Researcher: The target is a DUF4890 domain-containing protein from Chitinophagaceae.

Target sequence: MKKLILLFVLFSIGTTTNAQDFKAMQRSQEKTIKTAYKKKKVTEVEYEKLMREQEVIKQTIEKYEADKNLDPHEKNVIQDKLDRAERRLKRYKTNSERY

Starting minibinder: ELIDLIIKQLKAIKKIYKDLGIKDKDVDKYLDIVLASRTLSKKEKEKVINIFDDAYLEVEVYIRDNSDDKDYAKEYEEFVKEYEDAMKALKKID

Here is the predicted structure of the unmutated complex.
């Protein structure tokens, strides 16, 4: 689980990543969030925040792709948003675990 | 000097949270800590990163919900730039 999440972050490389690749990354992250909620690893409030963030990421990709190919700045913006969402998911999953 | 960027961002978050009606006592707490000590422990640094990430999401969600407000979008773009500067400063502080 942890290594799979890190692998997705590392897979996201610079100028060769296209909009469809970012869409796939966003969908994979969204699926991971939904699984964490179904398994009760995050609370309902945490899940809602994560999902609102996913909608922002999705809309950002759609906005930038309307323009032709993603330029390097647009790619960095999308990657930064995905990274921030990954940090939040990690925080919420460890925050929710109790002994 | 790096710590001043962190203070600036915490103050910006405090102002924006007031404008948005968001209550978060940790913003005040960590602003007070940084103003008093001008340093952050490793644990305090992690908490400040979390504060910055939470504020960033609140700003993004608000902009999405209020996309017709052009003046507001400009202010929040400036907020995002200051966030980036402050995050870089956080990574440099030991």
């Amino acid at each position: 689980m942890k290594k799979l999440i890190l692998l997705f972050v590392l897979f996201s490389i610079g100028t060769t990543t296209n909009a469809q690749d970012f869409k796939a990354m966003q969908r994979s992250q969204e699926k991971t969030i939904k699984t964490a909620y179904k398994k009760k690893k995050v609370t309902e409030v945490e899940y809602e925040k994560l999902m609102r963030e996913q909608e922002v990421i999705k809309q950002t990709i759609e906005k930038y792709e309307a323009d032709k190919n993603l330029d390097p700045h647009e790619k960095n913006v999308i990657q930064d948003k995905l990274d921030r969402a990954e940090r939040r998911l990690k925080r919420y999953k460890t925050n929710s675990e109790r002994y | 000097e790096l710590i001043d960027l962190i203070i600036k961002q915490l103050k910006a978050i405090k102002k924006i949270y007031k404008d948005l009606g968001i209550k978060d006592k940790d913003v005040d707490k960590y602003l007070d800590i940084v103003l008093a000590s001008r340093t952050l422990s490793k644990k305090e640094k992690e908490k400040v990163i979390n504060i910055f990430d939470d504020a960033y999401l609140e700003v993004e969600v608000y902009i999405r919900d209020n996309s017709d407000d052009k003046d507001y979008a400009k202010e929040y773009e400036e907020f995002v730039k200051e966030y980036e500067d402050a995050m870089k400063a956080l990574k440099k502080i030991d």

Modeller: All structures and binding effects here are computed, not measured.

Researcher: Binder Asp53, in helix 3, lies against target Arg84, forms a salt bridge with Arg87 and has a backbone hydrogen bond to Arg88. Would you expect Asp53 to Pro to destabilise the complex?

Modeller: Yes, it is likely destabilised, and no reliable binding arrangement emerges. Proline removes a charge suited to these arginines and probably distorts the helix.

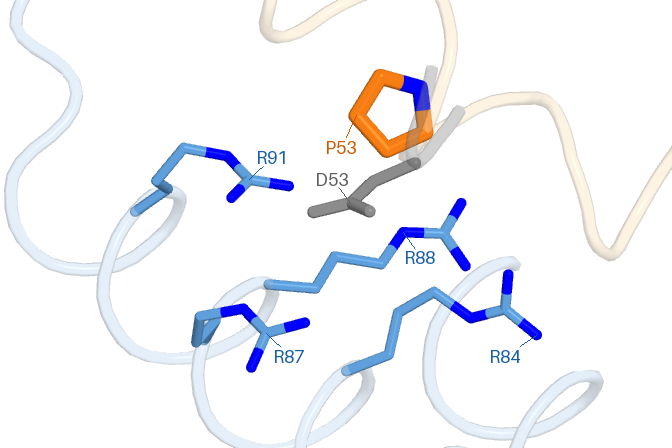
Binder Asp53 to Pro near target Arg84, Arg87, Arg88 and Arg91, with the old side chain gray, the new one orange and target residues blue. These views use one predicted model apiece and draw its polar contacts as dashes; the description keeps to bonds found in a majority of the models.

Researcher: Binder Arg64 rests against target Val56 and Gln59. Does Arg64 to Met increase binding, decrease it or leave it unchanged?

Modeller: Predicted binding increases greatly, making this the working design. Methionine keeps both contacts and adds target Glu55. A nonpolar chain probably suits Val56 better, and it removes a positive charge near a largely basic surface.

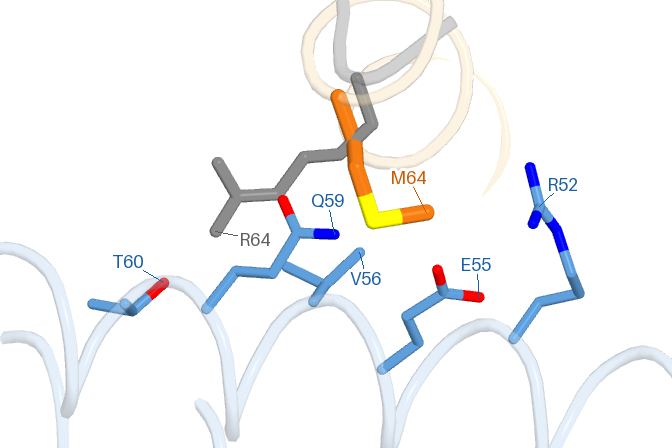
Binder Arg64 to Met near target Glu55, Val56 and Gln59.

Researcher: Binder Glu84, in helix 4, now has no consistent target partner. Does Glu84 to Asp improve affinity?

Modeller: No, predicted affinity is steady, so glutamate stays. Aspartate finds no partner either, which probably explains the indifference.

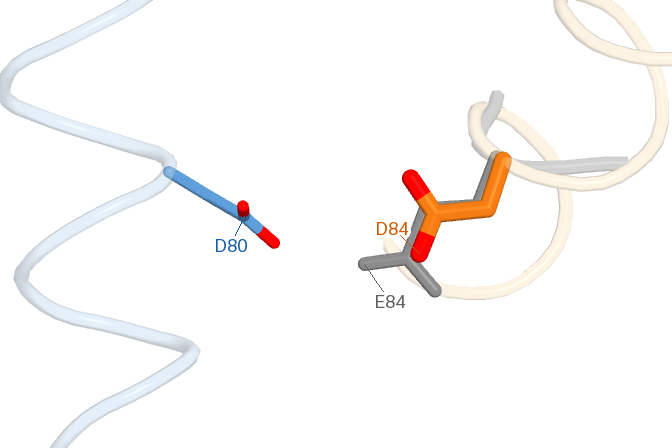
Binder Glu84 to Asp near target Asp80.

Researcher: Binder Glu60 touches target Val56 and pairs with Lys81, close to the like-charged Glu53. How would Glu60 to Asp fare against the working design?

Modeller: Likely better, and it is carried forward. Aspartate keeps the Val56 and Lys81 contacts without crowding target Glu53, and binder Tyr76 gains a hydrogen bond to Lys81. The shorter chain seems to preserve attraction while easing repulsion.

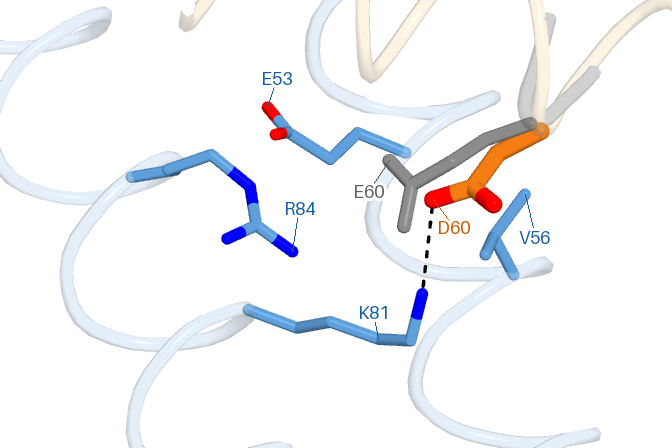
Binder Glu60 to Asp near target Glu53, Val56 and Lys81.

Researcher: Binder Val80, in helix 4, makes no lasting target contact. Is Val80 to Met positive, negative or null for affinity?

Modeller: Strongly negative, most likely. Methionine makes no lasting contact either, and binder Tyr56 gains hydrogen bonds to target Lys81 and Arg84, so the contacts don't explain the drop.

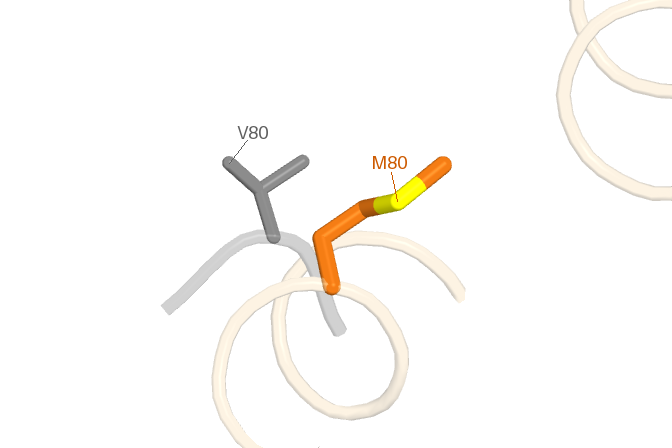
Binder Val80 to Met, with no target residue close enough to draw.

Researcher: Binder Met64 lies against target Glu55, Val56 and Gln59. Would Met64 to Leu destabilise the complex?

Modeller: No, stability likely stays the same, and methionine remains. Leucine reaches the same residues, suggesting that either nonpolar chain serves.

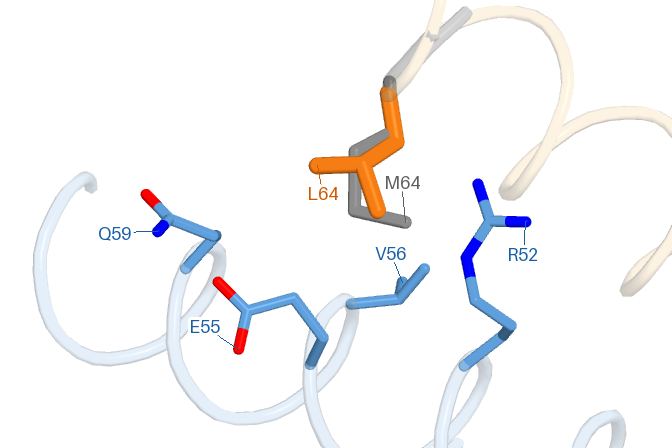
Binder Met64 to Leu near target Glu55, Val56 and Gln59.

Researcher: Take Ile49 to Glu, Asp54 to Pro, Leu57 to Ala and Asp65 to Glu together. Binder Ile49 grazes target Arg87, Asp54 pairs with Arg88 and Arg91, Leu57 nestles against Lys49, Glu53 and Arg88, and Asp65 pairs with Arg52. How would you classify the effect on binding?

Modeller: As a large predicted decrease, with the binder's placement uncertain. Proline in the helix and lost leucine bulk are plausible causes, but this variant can't separate them.

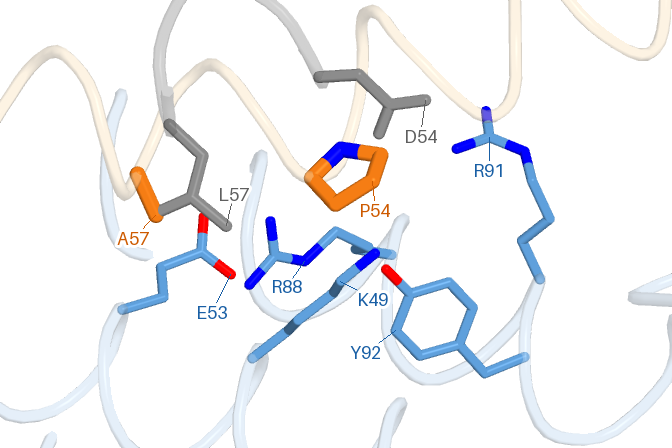
Binder Leu57 to Ala and Asp54 to Pro near target Lys49, Glu53, Arg88 and Arg91.

Researcher: Binder Val61 touches target Arg52, Glu84 here sits near the like-charged target Asp80, and binder Lys88 and Lys92 lack regular partners. Do Val61 to Leu, Glu84 to His, Lys88 to Asp and Lys92 to Asn improve affinity?

Modeller: Yes, predicted affinity improves, and all four enter the working design. Leu61 still touches target Arg52, His84 only brushes Asp80, and Asp88 and Asn92 stay unpartnered. Binder Tyr83 gains a hydrogen bond to target Arg87. Less repulsion near Asp80 and a more negative binder may help, though no single mutation can take the credit.

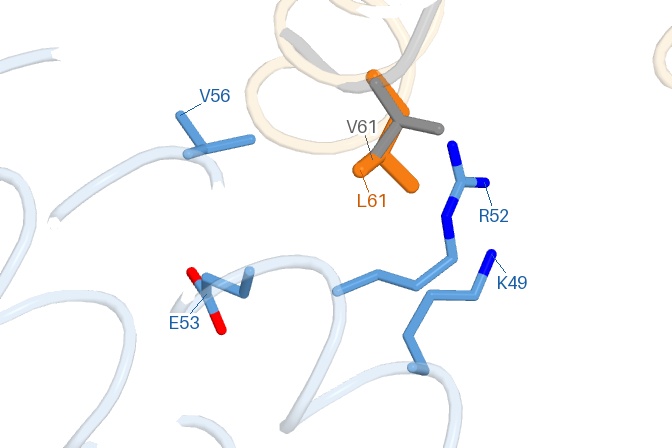
Binder Val61 to Leu near target Lys49, Arg52, Glu53 and Val56.

Researcher: Binder Leu61 rests on target Arg52. How would the reversal, Leu61 to Val, fare?

Modeller: Likely on par with the working design, which keeps leucine. Valine still reaches Arg52, although binder Glu58 loses its salt bridge to target Lys49. The preceding gain therefore probably owes more to the helix 4 mutations.

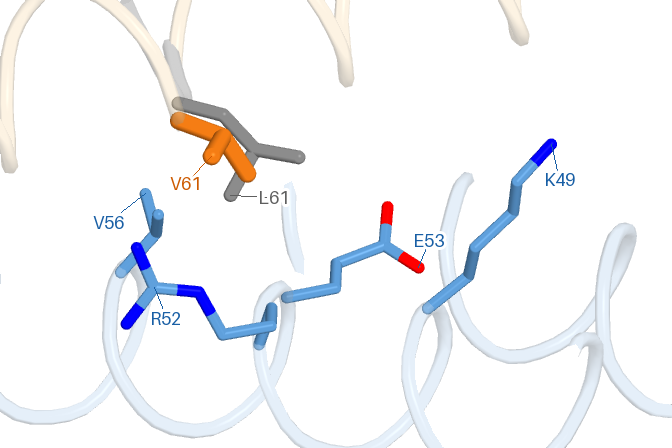
Binder Leu61 to Val near target Lys49, Arg52, Glu53 and Val56.

Researcher: Binder Asp53, Asp54 and Leu57 all meet target Arg88, and binder Tyr83 hydrogen bonds to target Arg84 and Arg87. How do you rate Asp53 to Ser, Asp54 to His, Leu57 to Arg and Tyr83 to Met?

Modeller: Very negative, most likely, with no dependable docking. Removing two acids and adding an arginine probably spoils the charge match, though their separate effects are unknown.

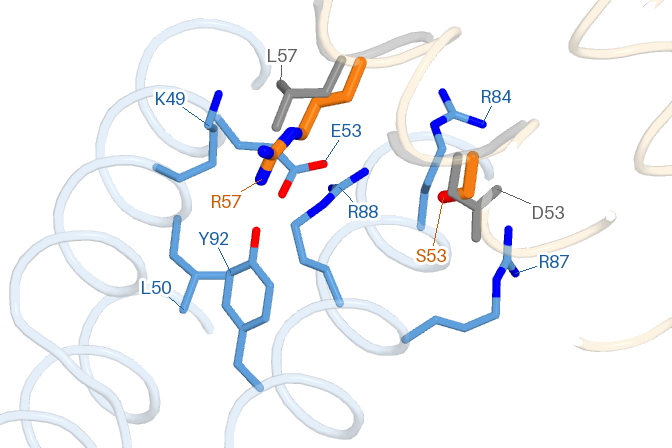
Binder Leu57 to Arg and Asp53 to Ser, superimposed near target Glu53, Arg84, Arg87 and Arg88.

Researcher: Binder Asp60 and Asp65 pair with target Lys81 and Arg52 respectively, Met64 covers target Val56, and Met87 skims target Arg87. Would Asp60 to Leu, Met64 to Lys, Asp65 to Trp and Met87 to Tyr destabilise the complex?

Modeller: Yes, likely severely, and the binder has no clear position. The set removes two salt-bridging acids and returns a positive charge to position 64, any of which could contribute.

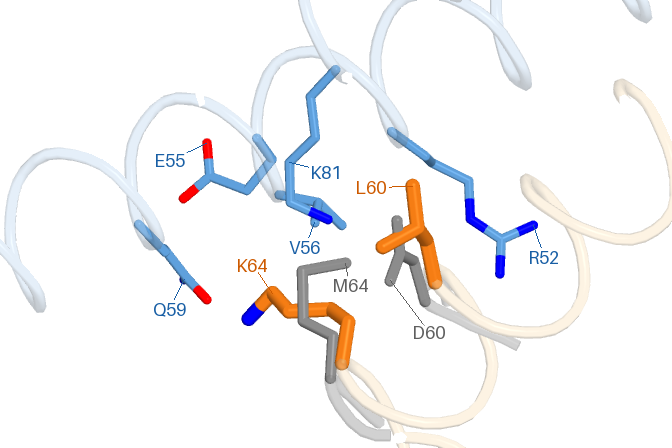
Binder Met64 to Lys and Asp60 to Leu near target Glu55, Val56, Gln59 and Lys81.

Researcher: Binder Asp54 pairs with target Arg88 and Arg91, Leu61 and Asp65 meet target Arg52, and binder Glu77 has no fixed partner. What happens to binding with Asp54 to Asn, Leu61 to Met, Asp65 to Gly and Glu77 to Met?

Modeller: It is predicted to decrease sharply, leaving no trustworthy arrangement. Losing three acids may weaken attraction to the basic target, and glycine may loosen the helix.

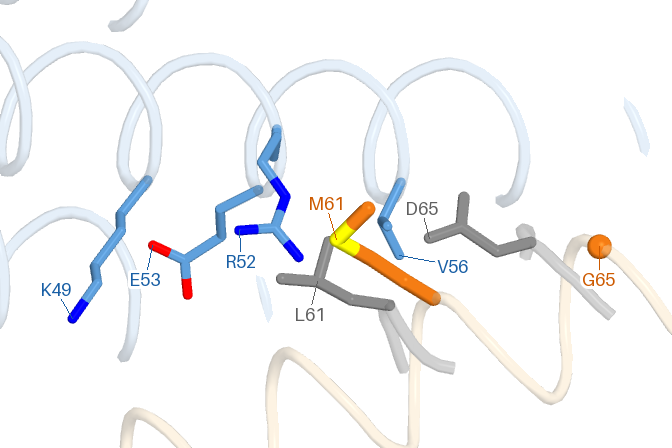
Binder Leu61 to Met and Asp65 to Gly near target Lys49, Arg52, Glu53 and Val56.

Researcher: Does Asp54 to Pro alone, at the binder's link to target Arg88 and Arg91, improve affinity?

Modeller: No, predicted affinity drops steeply and the placement becomes uncertain. This mutation could by itself account for the earlier group containing it. Lost salt bridges and helix strain may both matter.

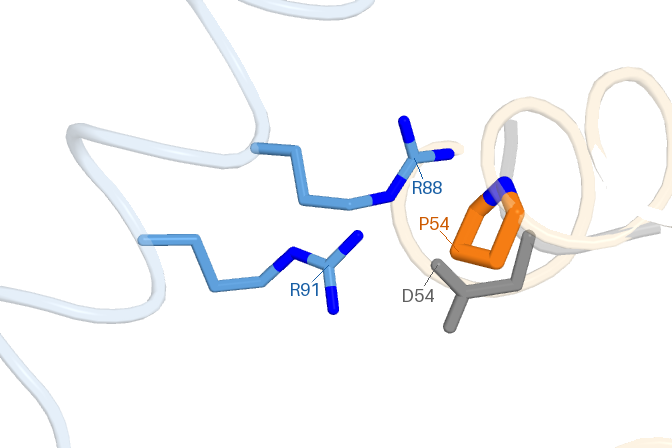
Binder Asp54 to Pro, superimposed near target Arg88 and Arg91.

Researcher: Binder Leu57 and Glu58 contact target Lys49, Asp60 pairs with target Lys81, and Leu61 touches target Arg52. How would Leu57 to His, Glu58 to Leu, Asp60 to Glu and Leu61 to Phe fare?

Modeller: Likely far worse, and the binder docks differently. His57 and Leu58 make only glancing contacts, Glu60 pairs with target Arg84, and Phe61 lies against target Glu53, Val56, Ile57, Lys81, Arg84 and Ala85. That broad aromatic contact apparently can't replace the original fit.

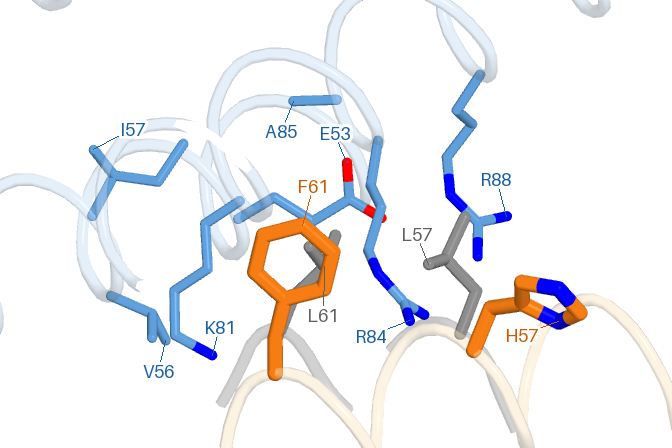
Binder Leu61 to Phe and Leu57 to His, superimposed near target Glu53, Val56, Lys81, Arg84 and Arg88.

Researcher: Binder Glu58 forms a salt bridge with target Lys49. How do you rate Glu58 to Lys?

Modeller: Null, most likely, so glutamate stays. Lysine puts like charges together, and hydrogen bonds from binder Asn50 to target Arg91 and Tyr83 to Arg84 disappear. New packing of binder Ile49, Tyr56 and Leu57 against target Arg87, Lys81 and Arg84, respectively, may compensate.

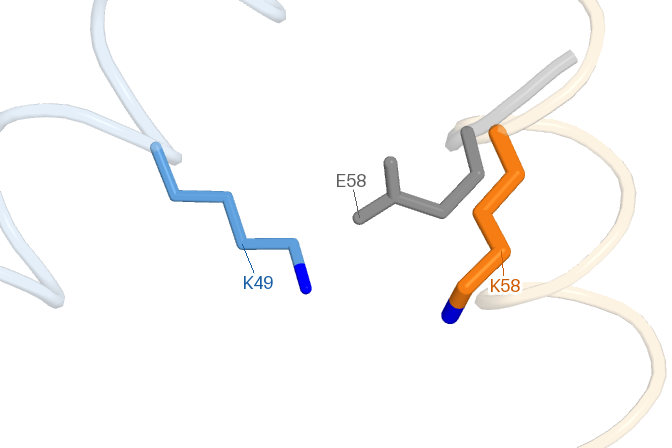
Binder Glu58 to Lys near target Lys49.

Researcher: Binder Asn50 lies against target Arg91 and hydrogen bonds to it. Would Asn50 to Ala destabilise the complex?

Modeller: No, stability is likely unchanged, and asparagine remains. Alanine still touches Arg91, so the hydrogen bond seems dispensable.

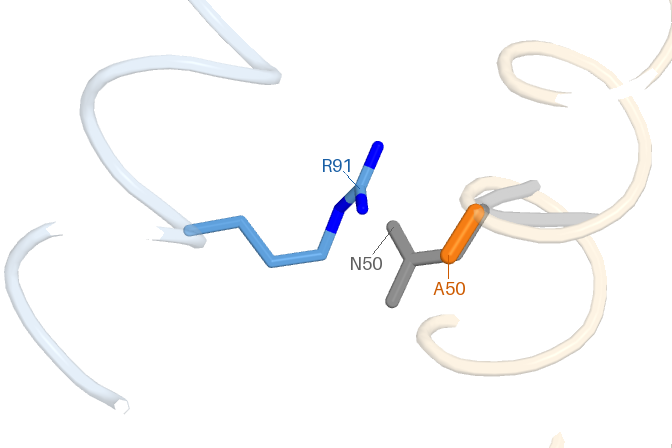
Binder Asn50 to Ala near target Arg91.

Researcher: Binder Leu57 sits among target Lys49, Glu53 and Arg88. How would you classify Leu57 to Gln?

Modeller: As a large decrease in predicted binding. Glutamine keeps Glu53 and Arg88 but loses Lys49. The salt bridge from binder Glu58 to Lys49 also goes, as does the hydrogen bond from binder Tyr83 to target Arg87. Leucine probably fits the nonpolar stems of these charged side chains better than a polar amide does.

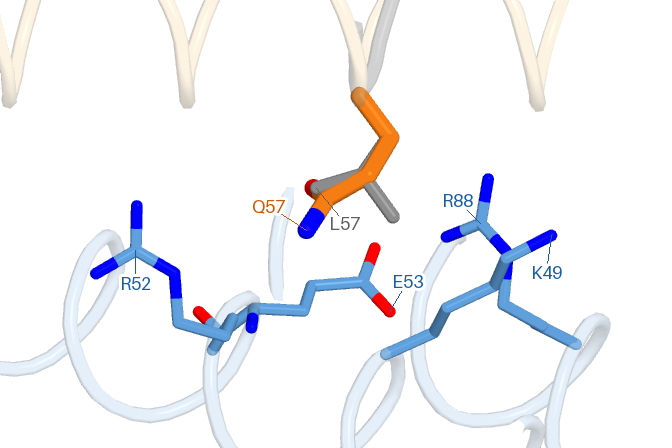
Binder Leu57 to Gln near target Lys49, Arg52, Glu53 and Arg88.

Researcher: Which design is best overall?

Modeller: The one carrying Glu60 to Asp, Val61 to Leu, Arg64 to Met, Glu84 to His, Lys88 to Asp and Lys92 to Asn. It is predicted to bind far better than the start, with a confidently modelled interface.

Final sequence: ELIDLIIKQLKAIKKIYKDLGIKDKDVDKYLDIVLASRTLSKKEKEKVINIFDDAYLEVDLYIMDNSDDKDYAKEYEEFVKEYHDAMDALKNID

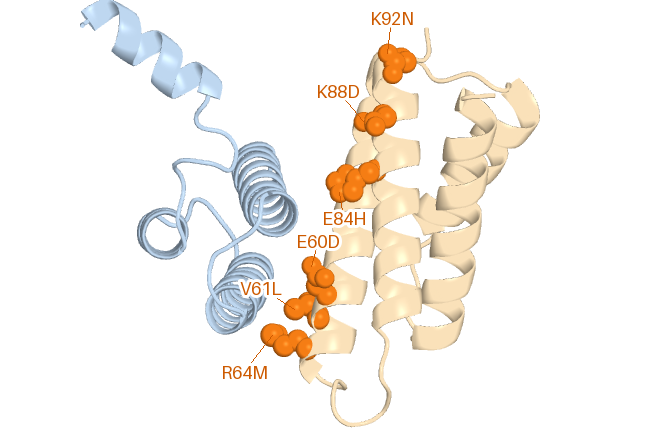
The final complex, with the target pale blue, the binder pale orange and side chains that differ from the start as orange spheres.

Researcher: What does this target want from a binder?

Modeller: The predictions favor an intact helix 3 that presents acids to the target's basic residues: binder Asp53 to Arg87, Asp54 to Arg88 and Arg91, the short Asp60 to Lys81, and Asp65 to Arg52, although Asp65 changes only in groups. They favor nonpolar chains alongside: leucine at binder position 57, leucine or valine at 61, and methionine or leucine at 64. From helix 4, Tyr76 hydrogen bonds to target Lys81, and Tyr83 to Arg84 and Arg87. Binder positions 50 and 58 tolerate the changes tried. The predictions argue against proline at 53 or 54, a polar residue at 57, arginine at 64, methionine at 80, and stripping several acids at once.